Mutating an antibody Fv against an acylphosphatase

The target is acylphosphatase from Caldivirga maquilingensis: MGSGVRVRVIVKGIVQGVGFRSFIRRHATALGLTGYVRNLPDGESVEIVVSGPEDRVNELIKLAKRGPPAAVVDSVEVEPYEGVEDFTGFSVRYD

The starting binder, numbered sequentially along each chain, is: VH: QVQLQQSGPRLVRPSQTLSLTCAISGDSVSARFVSWSWIRQSPSRGLEWLGRTDVFLLLSNDYAVSVKSRITVNPDTSRNQFTLQLNSVTPEDTALYYCAREPLTPSEKGFNYWGQGTLVTVSS VL: QSALTQPASVSGSPGQSITISCTGTSSDVRYVKYVTWYQQHPDKAPKVLLYYVNKRASGVSSRFSGSKSGNTASLTISGLQAEDQADYHCSSPGRGGTIVFGGGTKLTVL

Structure prediction before any mutation:
Amino acid sequence: MGSGVRVRVIVKGIVQGVGFRSFIRRHATALGLTGYVRNLPDGESVEIVVSGPEDRVNELIKLAKRGPPAAVVDSVEVEPYEGVEDFTGFSVRYD
Amino acid sequence: QVQLQQSGPRLVRPSQTLSLTCAISGDSVSARFVSWSWIRQSPSRGLEWLGRTDVFLLLSNDYAVSVKSRITVNPDTSRNQFTLQLNSVTPEDTALYYCAREPLTPSEKGFNYWGQGTLVTVSS
Amino acid sequence: QSALTQPASVSGSPGQSITISCTGTSSDVRYVKYVTWYQQHPDKAPKVLLYYVNKRASGVSSRFSGSKSGNTASLTISGLQAEDQADYHCSSPGRGGTIVFGGGTKLTVL
């Protein structure tokens, strides 16, 4: 069981238009995680910003590497989230 | 400043298990945002990624399909090292074996630190 | 067989430019978007040159550049120098979190 972490995750591949964001929100909510998921403008990437216990964040990242059935995940990149925003739930964002 | 130091036998008999160790200095095997891999090289197949371990993310070790039934990669946090075990070797497993560090961050990609290499011969 | 194909060898003279290709199968065009290039001198481990097709690793000369077209990524070395004589490898993510390397290209500087 790890301490809390805040990370930004970039998932690349056939990950837009395949139910990826709904998949992530559903699992993140079930894991008690906060943050958001959104499609990036490149048409090929999904951004996940997530905060919570390390073991639960790691489980979400594992799920993201697999993705929903229609997705093809080519890579997953992870870095510290250095923004100042505090999250109260987990949401889908449309930017 | 990160250094990877390999150790292990250079001659292994067919059907035995090939075991190699990669000791890490200047970093931790459990470092966040890093995974640790074994890669081998032979004249006939070139570079061949074999598998990785990722202590921080601990999602599951990933292994190349060609060796998946025979390979295990294990971290050892107490000794700050990770190991390769490749079971039931044949002469086709003769190769130069490398351990390597892979950052997971978007600002740095690829295997950025490598061990010195260990030439393993599988021969009767 | 690797899903990434490279020519076995290329050659060039000092001062020339050369290009080394890395071709995915037509069904795997996406893989060439994430290509990483390595340089390997004899008896040495590979060293990262480029990642994401065209991003230079820290300390890598601007003589090394990368591009892609269709399912082929290319490494271009301009102003060839004797020390560029080495093996060059491409790699890309594969399915299921795996890594795929091309077969490698031996560059000879004449």

Every structure and binding effect described here is computed, and none is measured.

Round 1 tries VL p.Gly97Phe in CDR-L3, where the glycine has no lasting contact with the target. Is predicted binding gained or reduced?

Result: Gained, by a wide margin, and this variant becomes the parent sequence. The phenylalanine rests against target Lys65 and the strand from Val73 to Val76, probably covering surface that glycine leaves bare.

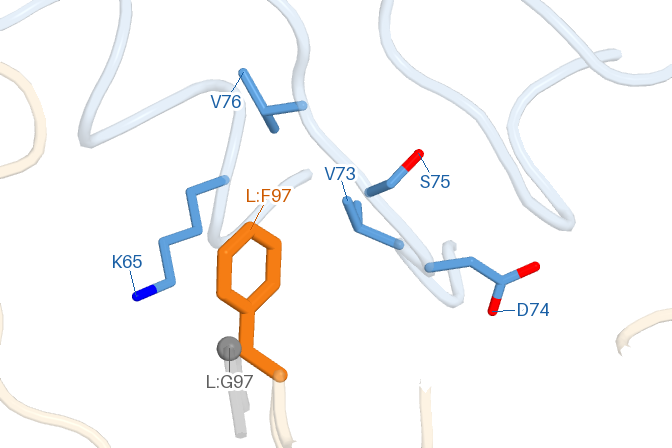
VL p.Gly97Phe beside target Lys65 and Val73 to Val76, with the old side chain gray, the new one orange and the target blue. Dashes in these pictures mark polar contacts in a single prediction; the text follows the consensus of the predictions, so the two can differ.

Round 2 combines VH p.Leu104Gln + VL p.Phe97Gly. VH Leu104 shares a backbone hydrogen bond with target Val78, and VL Phe97 makes the contacts just described. What does the pair do to predicted affinity?

Result: Lowers it sharply, leaving no reliable binding pose. Undoing the first gain is a likely cause, though the glutamine's share is unknown.

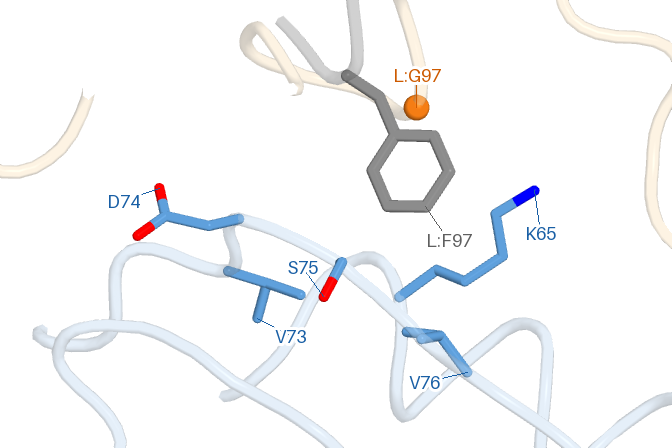
VL p.Phe97Gly with target Lys65 and Val73 to Val76.

Round 3 tries VH p.Phe33Leu + VH p.Pro106Tyr. The phenylalanine touches target Val7, Val78, Glu79 and Pro80, and the proline lies against target Glu77 and Glu79. Would this variant be expected to lose grip?

Result: Yes, its predicted grip loosens greatly, and its placement is uncertain. Leucine may cover the patch poorly, or CDR-H3 may need proline's rigidity.

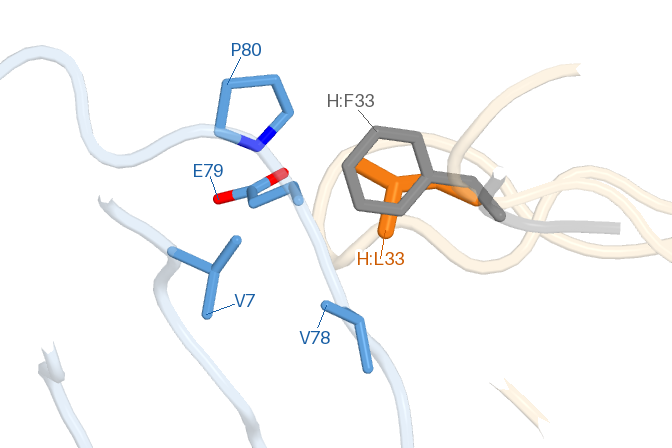
VH p.Phe33Leu with target Val7, Val78, Glu79 and Pro80.

Round 4 makes VH p.Phe33Tyr + VH p.Leu59Phe, changing that same phenylalanine and a CDR-H2 leucine that grazes target Lys62. Is this harmful or helpful to modelled binding?

Result: Helpful, apparently, and both mutations join the parent sequence. VH Tyr33 touches only target Val78, VH Phe59 finds no stable partner, and VH Asp54 gains a salt bridge to target Lys65. Other nonpolar contacts disappear, so the gain has no clear structural explanation.

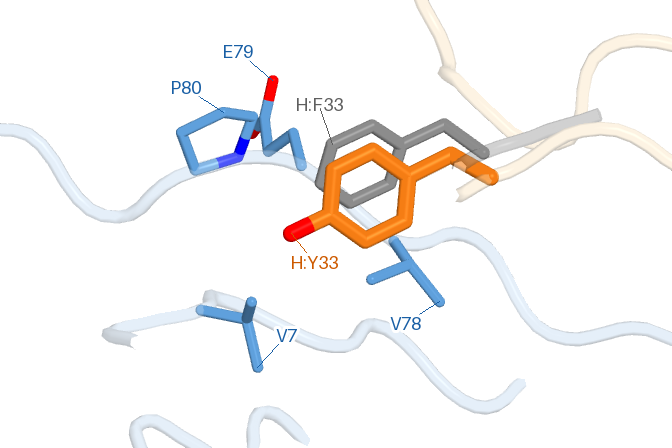
VH p.Phe33Tyr with target Val7, Val78, Glu79 and Pro80.

Round 5 tests VH p.Arg32Asn + VL p.Lys33Asp. The old residues form salt bridges with target Glu54 and Glu44, respectively. Is the target predicted to be held more firmly than by the parent sequence?

Result: No, far less firmly, and no dependable pose emerges. Both glutamates lose a positive partner and the aspartate may repel target Glu44, but the two effects cannot be separated.

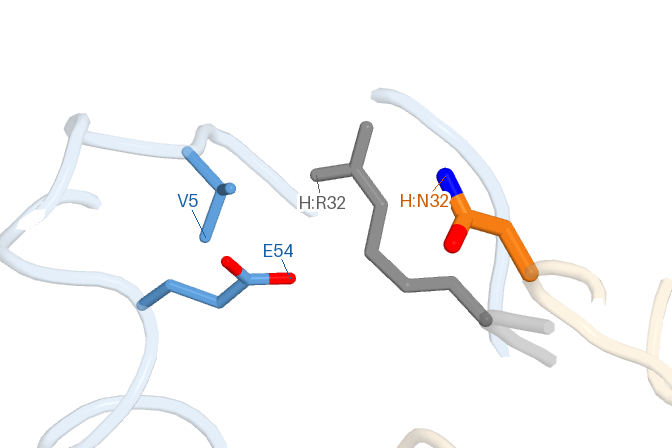
VH p.Arg32Asn with target Val5 and Glu54.

Round 6 brings VH p.Leu57Gln + VH p.Lys109His. The leucine meets Ile61 on a target helix, and the CDR-H3 lysine forms a salt bridge with target Glu77. Is computed binding gained or reduced?

Result: Greatly reduced. The binder shifts, the glutamine makes no lasting contact, and the histidine only brushes target Glu77. Losing a hydrophobic contact, a charge pair or both could be responsible.

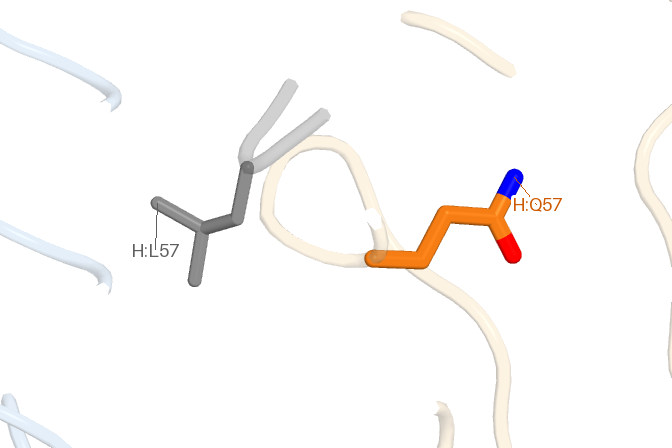
VH p.Leu57Gln, with the old binder laid onto the new pose and no target residue near enough to draw.

Round 7 makes VL p.Gly94Ala at a CDR-L3 glycine that lightly touches target Asp74. What does this do to predicted affinity?

Result: Lowers it. Alanine has no persistent contact, and the bridge from VH Asp54 to target Lys65 disappears. The loop may prefer glycine's backbone freedom, though the contacts do not establish this.

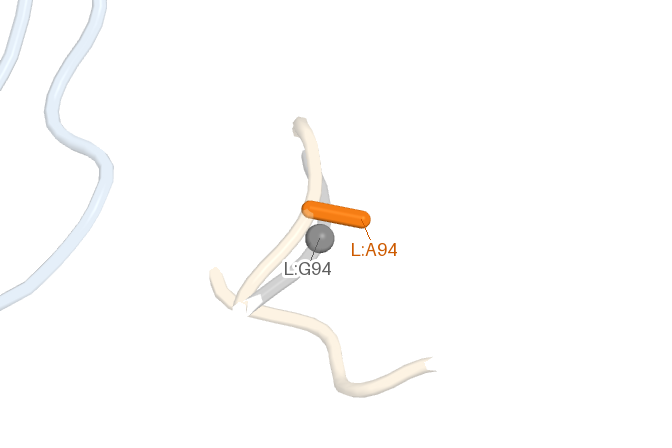
VL p.Gly94Ala, with no target residue near enough to draw.

Round 8 pairs VH p.Leu57Thr + VL p.Tyr31Gln. The leucine touches target Ile61, while the CDR-L1 tyrosine lies against target Glu44 and hydrogen-bonds to target Asp74 and the Gly13 backbone. Would the modelled grip loosen?

Result: No, it stays about the same, and the parent sequence is kept. Threonine touches target Val78, and glutamine hydrogen-bonds to target Glu44. These and new contacts elsewhere may offset the losses, which again include the VH Asp54 bridge.

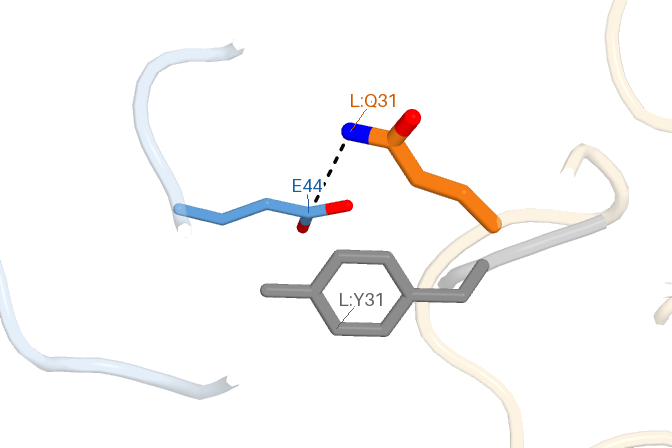
VL p.Tyr31Gln with target Glu44, the old binder laid onto the new pose.

Round 9 tries VL p.Tyr52His in CDR-L2, where tyrosine hydrogen-bonds to target Glu77. Is it harmful or helpful to predicted binding?

Result: Harmful, apparently. Histidine keeps the hydrogen bond, but VH Lys109 loses its bridge to target Glu77, as does VH Asp54 to target Lys65. The larger ring may help organize the contacts around that glutamate.

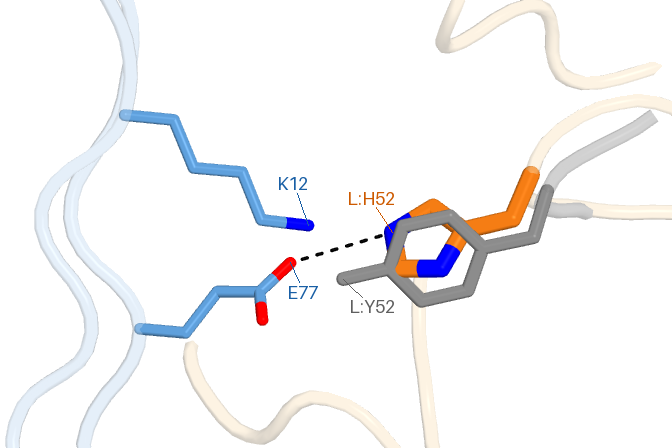
VL p.Tyr52His with target Lys12 and Glu77.

Round 10 combines VH p.Phe56Asn + VL p.Arg30His. The phenylalanine's backbone hydrogen-bonds to target Asn58, and the arginine touches target Ile14 while forming a salt bridge with target Asp74. Is the target expected to be bound more firmly?

Result: No, less firmly. Asparagine merely skims target Glu54 and Asn58, histidine scarcely reaches target Asp74, and VH Leu57 leaves target Ile61. Both smaller side chains may fit more loosely.

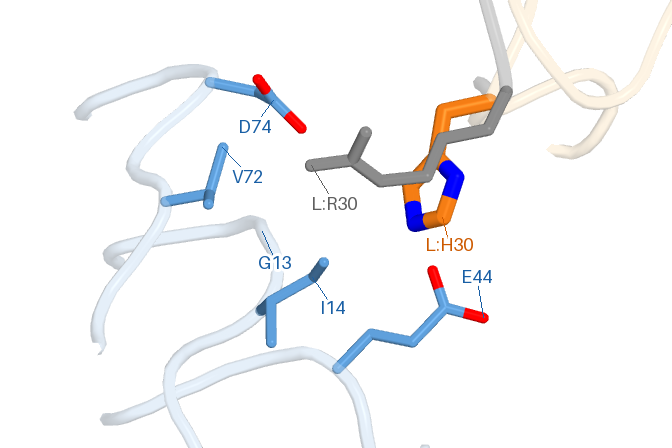
VL p.Arg30His with target Gly13, Ile14, Glu44, Val72 and Asp74.

Round 11 changes only that CDR-L1 arginine, the partner of target Ile14 and Asp74. Is predicted binding gained or reduced with VL p.Arg30Trp?

Result: Reduced. Tryptophan makes only glancing contact with target Asp74, and other contacts hold. This suggests that bulk cannot replace a positive charge here.

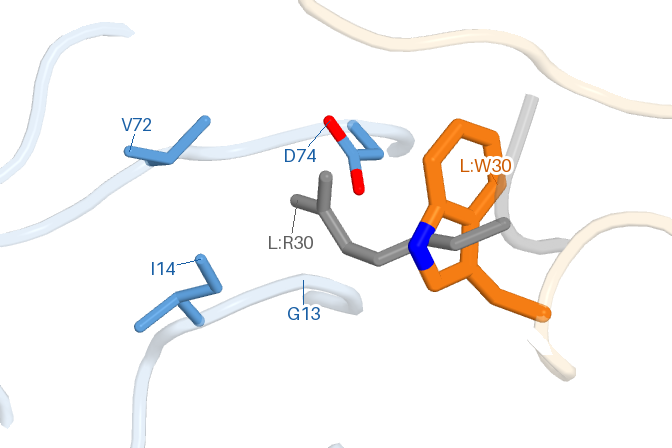
VL p.Arg30Trp with target Gly13, Ile14, Val72 and Asp74.

Round 12 tests VH p.Phe56Tyr + VH p.Ser60Asp in CDR-H2. The phenylalanine's backbone hydrogen-bonds to target Asn58, and the serine to target Lys65. What does the pair do to computed affinity?

Result: Raises it greatly, and both mutations enter the parent sequence. Tyrosine keeps the backbone bond, lies against target Glu54 and Asn58, and hydrogen-bonds to that glutamate. Aspartate forms a salt bridge with target Arg66 and bonds through its backbone to target Lys65. VH Phe59 now settles against target Ile61, Lys62 and Lys65, although the VH Asp54 bridge is lost. The hydroxyl and the negative charge plausibly suit the acidic and basic ends of this helix, but neither is tested alone.

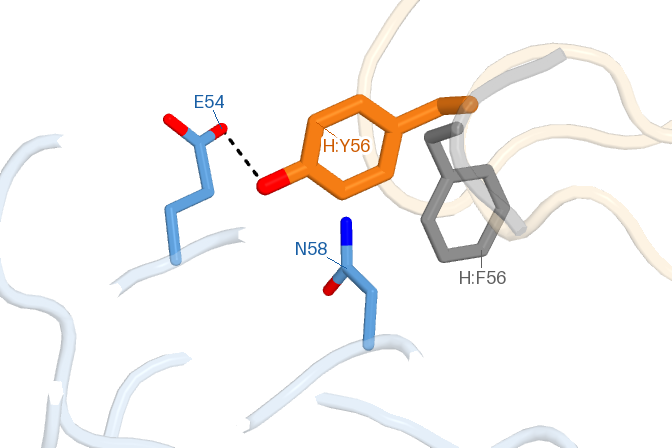
VH p.Phe56Tyr with target Glu54 and Asn58.

Round 13 makes VH p.Tyr33Arg in CDR-H1, where the ring rests on target Val78. Would this variant be predicted to lose grip?

Result: Yes, severely, and it cannot be placed with confidence. A flexible, charged side chain probably suits the valine much less than an aromatic ring does.

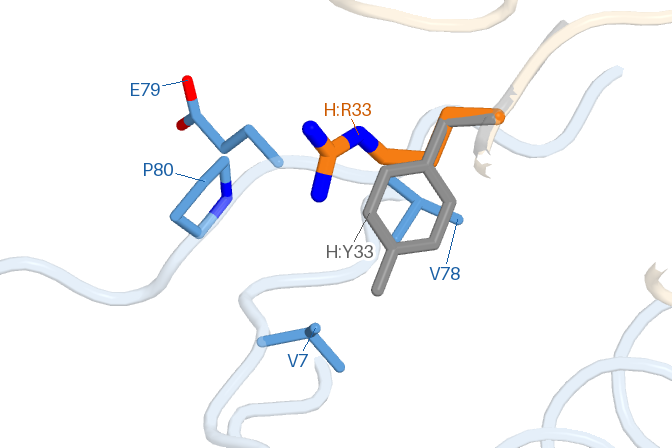
VH p.Tyr33Arg with target Val7, Val78, Glu79 and Pro80.

Round 14 tries VH p.Leu58Asp + VH p.Lys109His. The leucine's backbone hydrogen-bonds to target Lys62, and the lysine pairs with target Glu77. Is this harmful or helpful to modelled binding?

Result: Very harmful, apparently, with no trustworthy pose. Histidine is mostly uncharged and probably replaces lysine poorly, but as in round 6, a second mutation may share the blame.

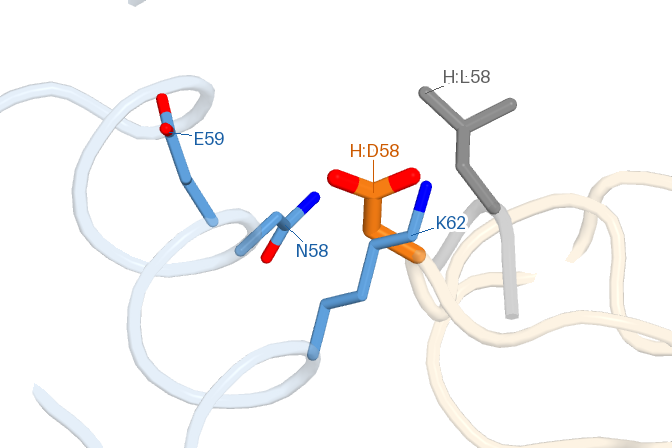
VH p.Leu58Asp with target Asn58, Glu59 and Lys62, the variant laid onto the parent's pose.

Round 15 puts VH p.Leu104Arg + VH p.Pro106Lys into CDR-H3. The leucine bonds backbone to backbone with target Val78, and the proline touches target Glu77 and Glu79. Is the predicted hold firmer than the parent sequence's?

Result: No, it is much less firm. Arginine keeps the backbone bond and adds a hydrogen bond to the backbone of target Val76. Lysine pairs with target Glu79 but sits near target Arg8. That repulsion, along with contacts lost between CDR-H2 and the helix, may outweigh the new bonds.

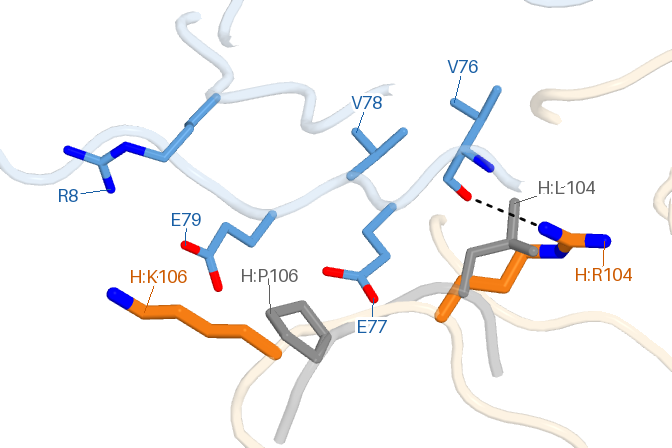
VH p.Leu104Arg + VH p.Pro106Lys with target Arg8 and Val76 to Glu79.

Round 16 tests VH p.Leu57Gln alone, where leucine now lies against target Asn58 and Ile61. Is predicted binding gained or reduced?

Result: Greatly reduced. Glutamine only grazes target Lys62 and Lys65, and VH Leu58, Phe59 and Asp60 each lose a helix contact. A long polar side chain seems to unseat the loop, whereas the more compact threonine is tolerated in the round 8 pair.

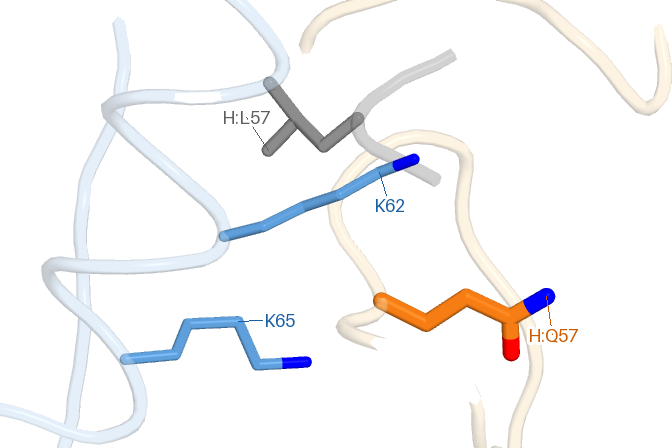
VH p.Leu57Gln with target Lys62 and Lys65, the old binder laid onto the new pose.

The best design comes from round 12 and is predicted to bind far better than the start, with a confidently modelled interface. It carries VH p.Phe33Tyr + VH p.Phe56Tyr + VH p.Leu59Phe + VH p.Ser60Asp + VL p.Gly97Phe.

Its sequence is: VH: QVQLQQSGPRLVRPSQTLSLTCAISGDSVSARYVSWSWIRQSPSRGLEWLGRTDVYLLFDNDYAVSVKSRITVNPDTSRNQFTLQLNSVTPEDTALYYCAREPLTPSEKGFNYWGQGTLVTVSS VL: QSALTQPASVSGSPGQSITISCTGTSSDVRYVKYVTWYQQHPDKAPKVLLYYVNKRASGVSSRFSGSKSGNTASLTISGLQAEDQADYHCSSPGRGFTIVFGGGTKLTVL

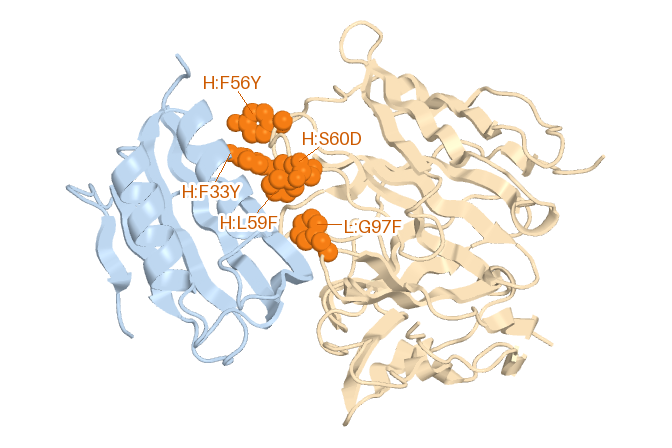
The final complex, with the target pale blue, the binder pale orange and side chains that differ from the start as orange spheres.

Against this target, the predictions favor a binder that covers both the helix from Glu54 to Arg66 and the strand from Val73 to Glu79. On the strand, they favor phenylalanine at VL 97, the clearest single gain, and an aromatic ring at VH 33, with VH Leu104 and Pro106 retained. On the helix, they favor hydrophobic VH Leu57 together with VH Tyr56, Phe59 and Asp60, although those three are introduced only in paired mutations.

The predictions also favor positive partners for the target's acidic residues: VL Arg30 for Asp74 and, on evidence from pairs, VH Arg32 for Glu54, VH Lys109 for Glu77 and VL Lys33 for Glu44. VL Tyr52 and Gly94 appear worth keeping. The changes they disfavor include removing those positive charges, placing glutamine at VH 57 or arginine at VH 33, and adding positive charges at VH 104 and 106 together, near target Arg8.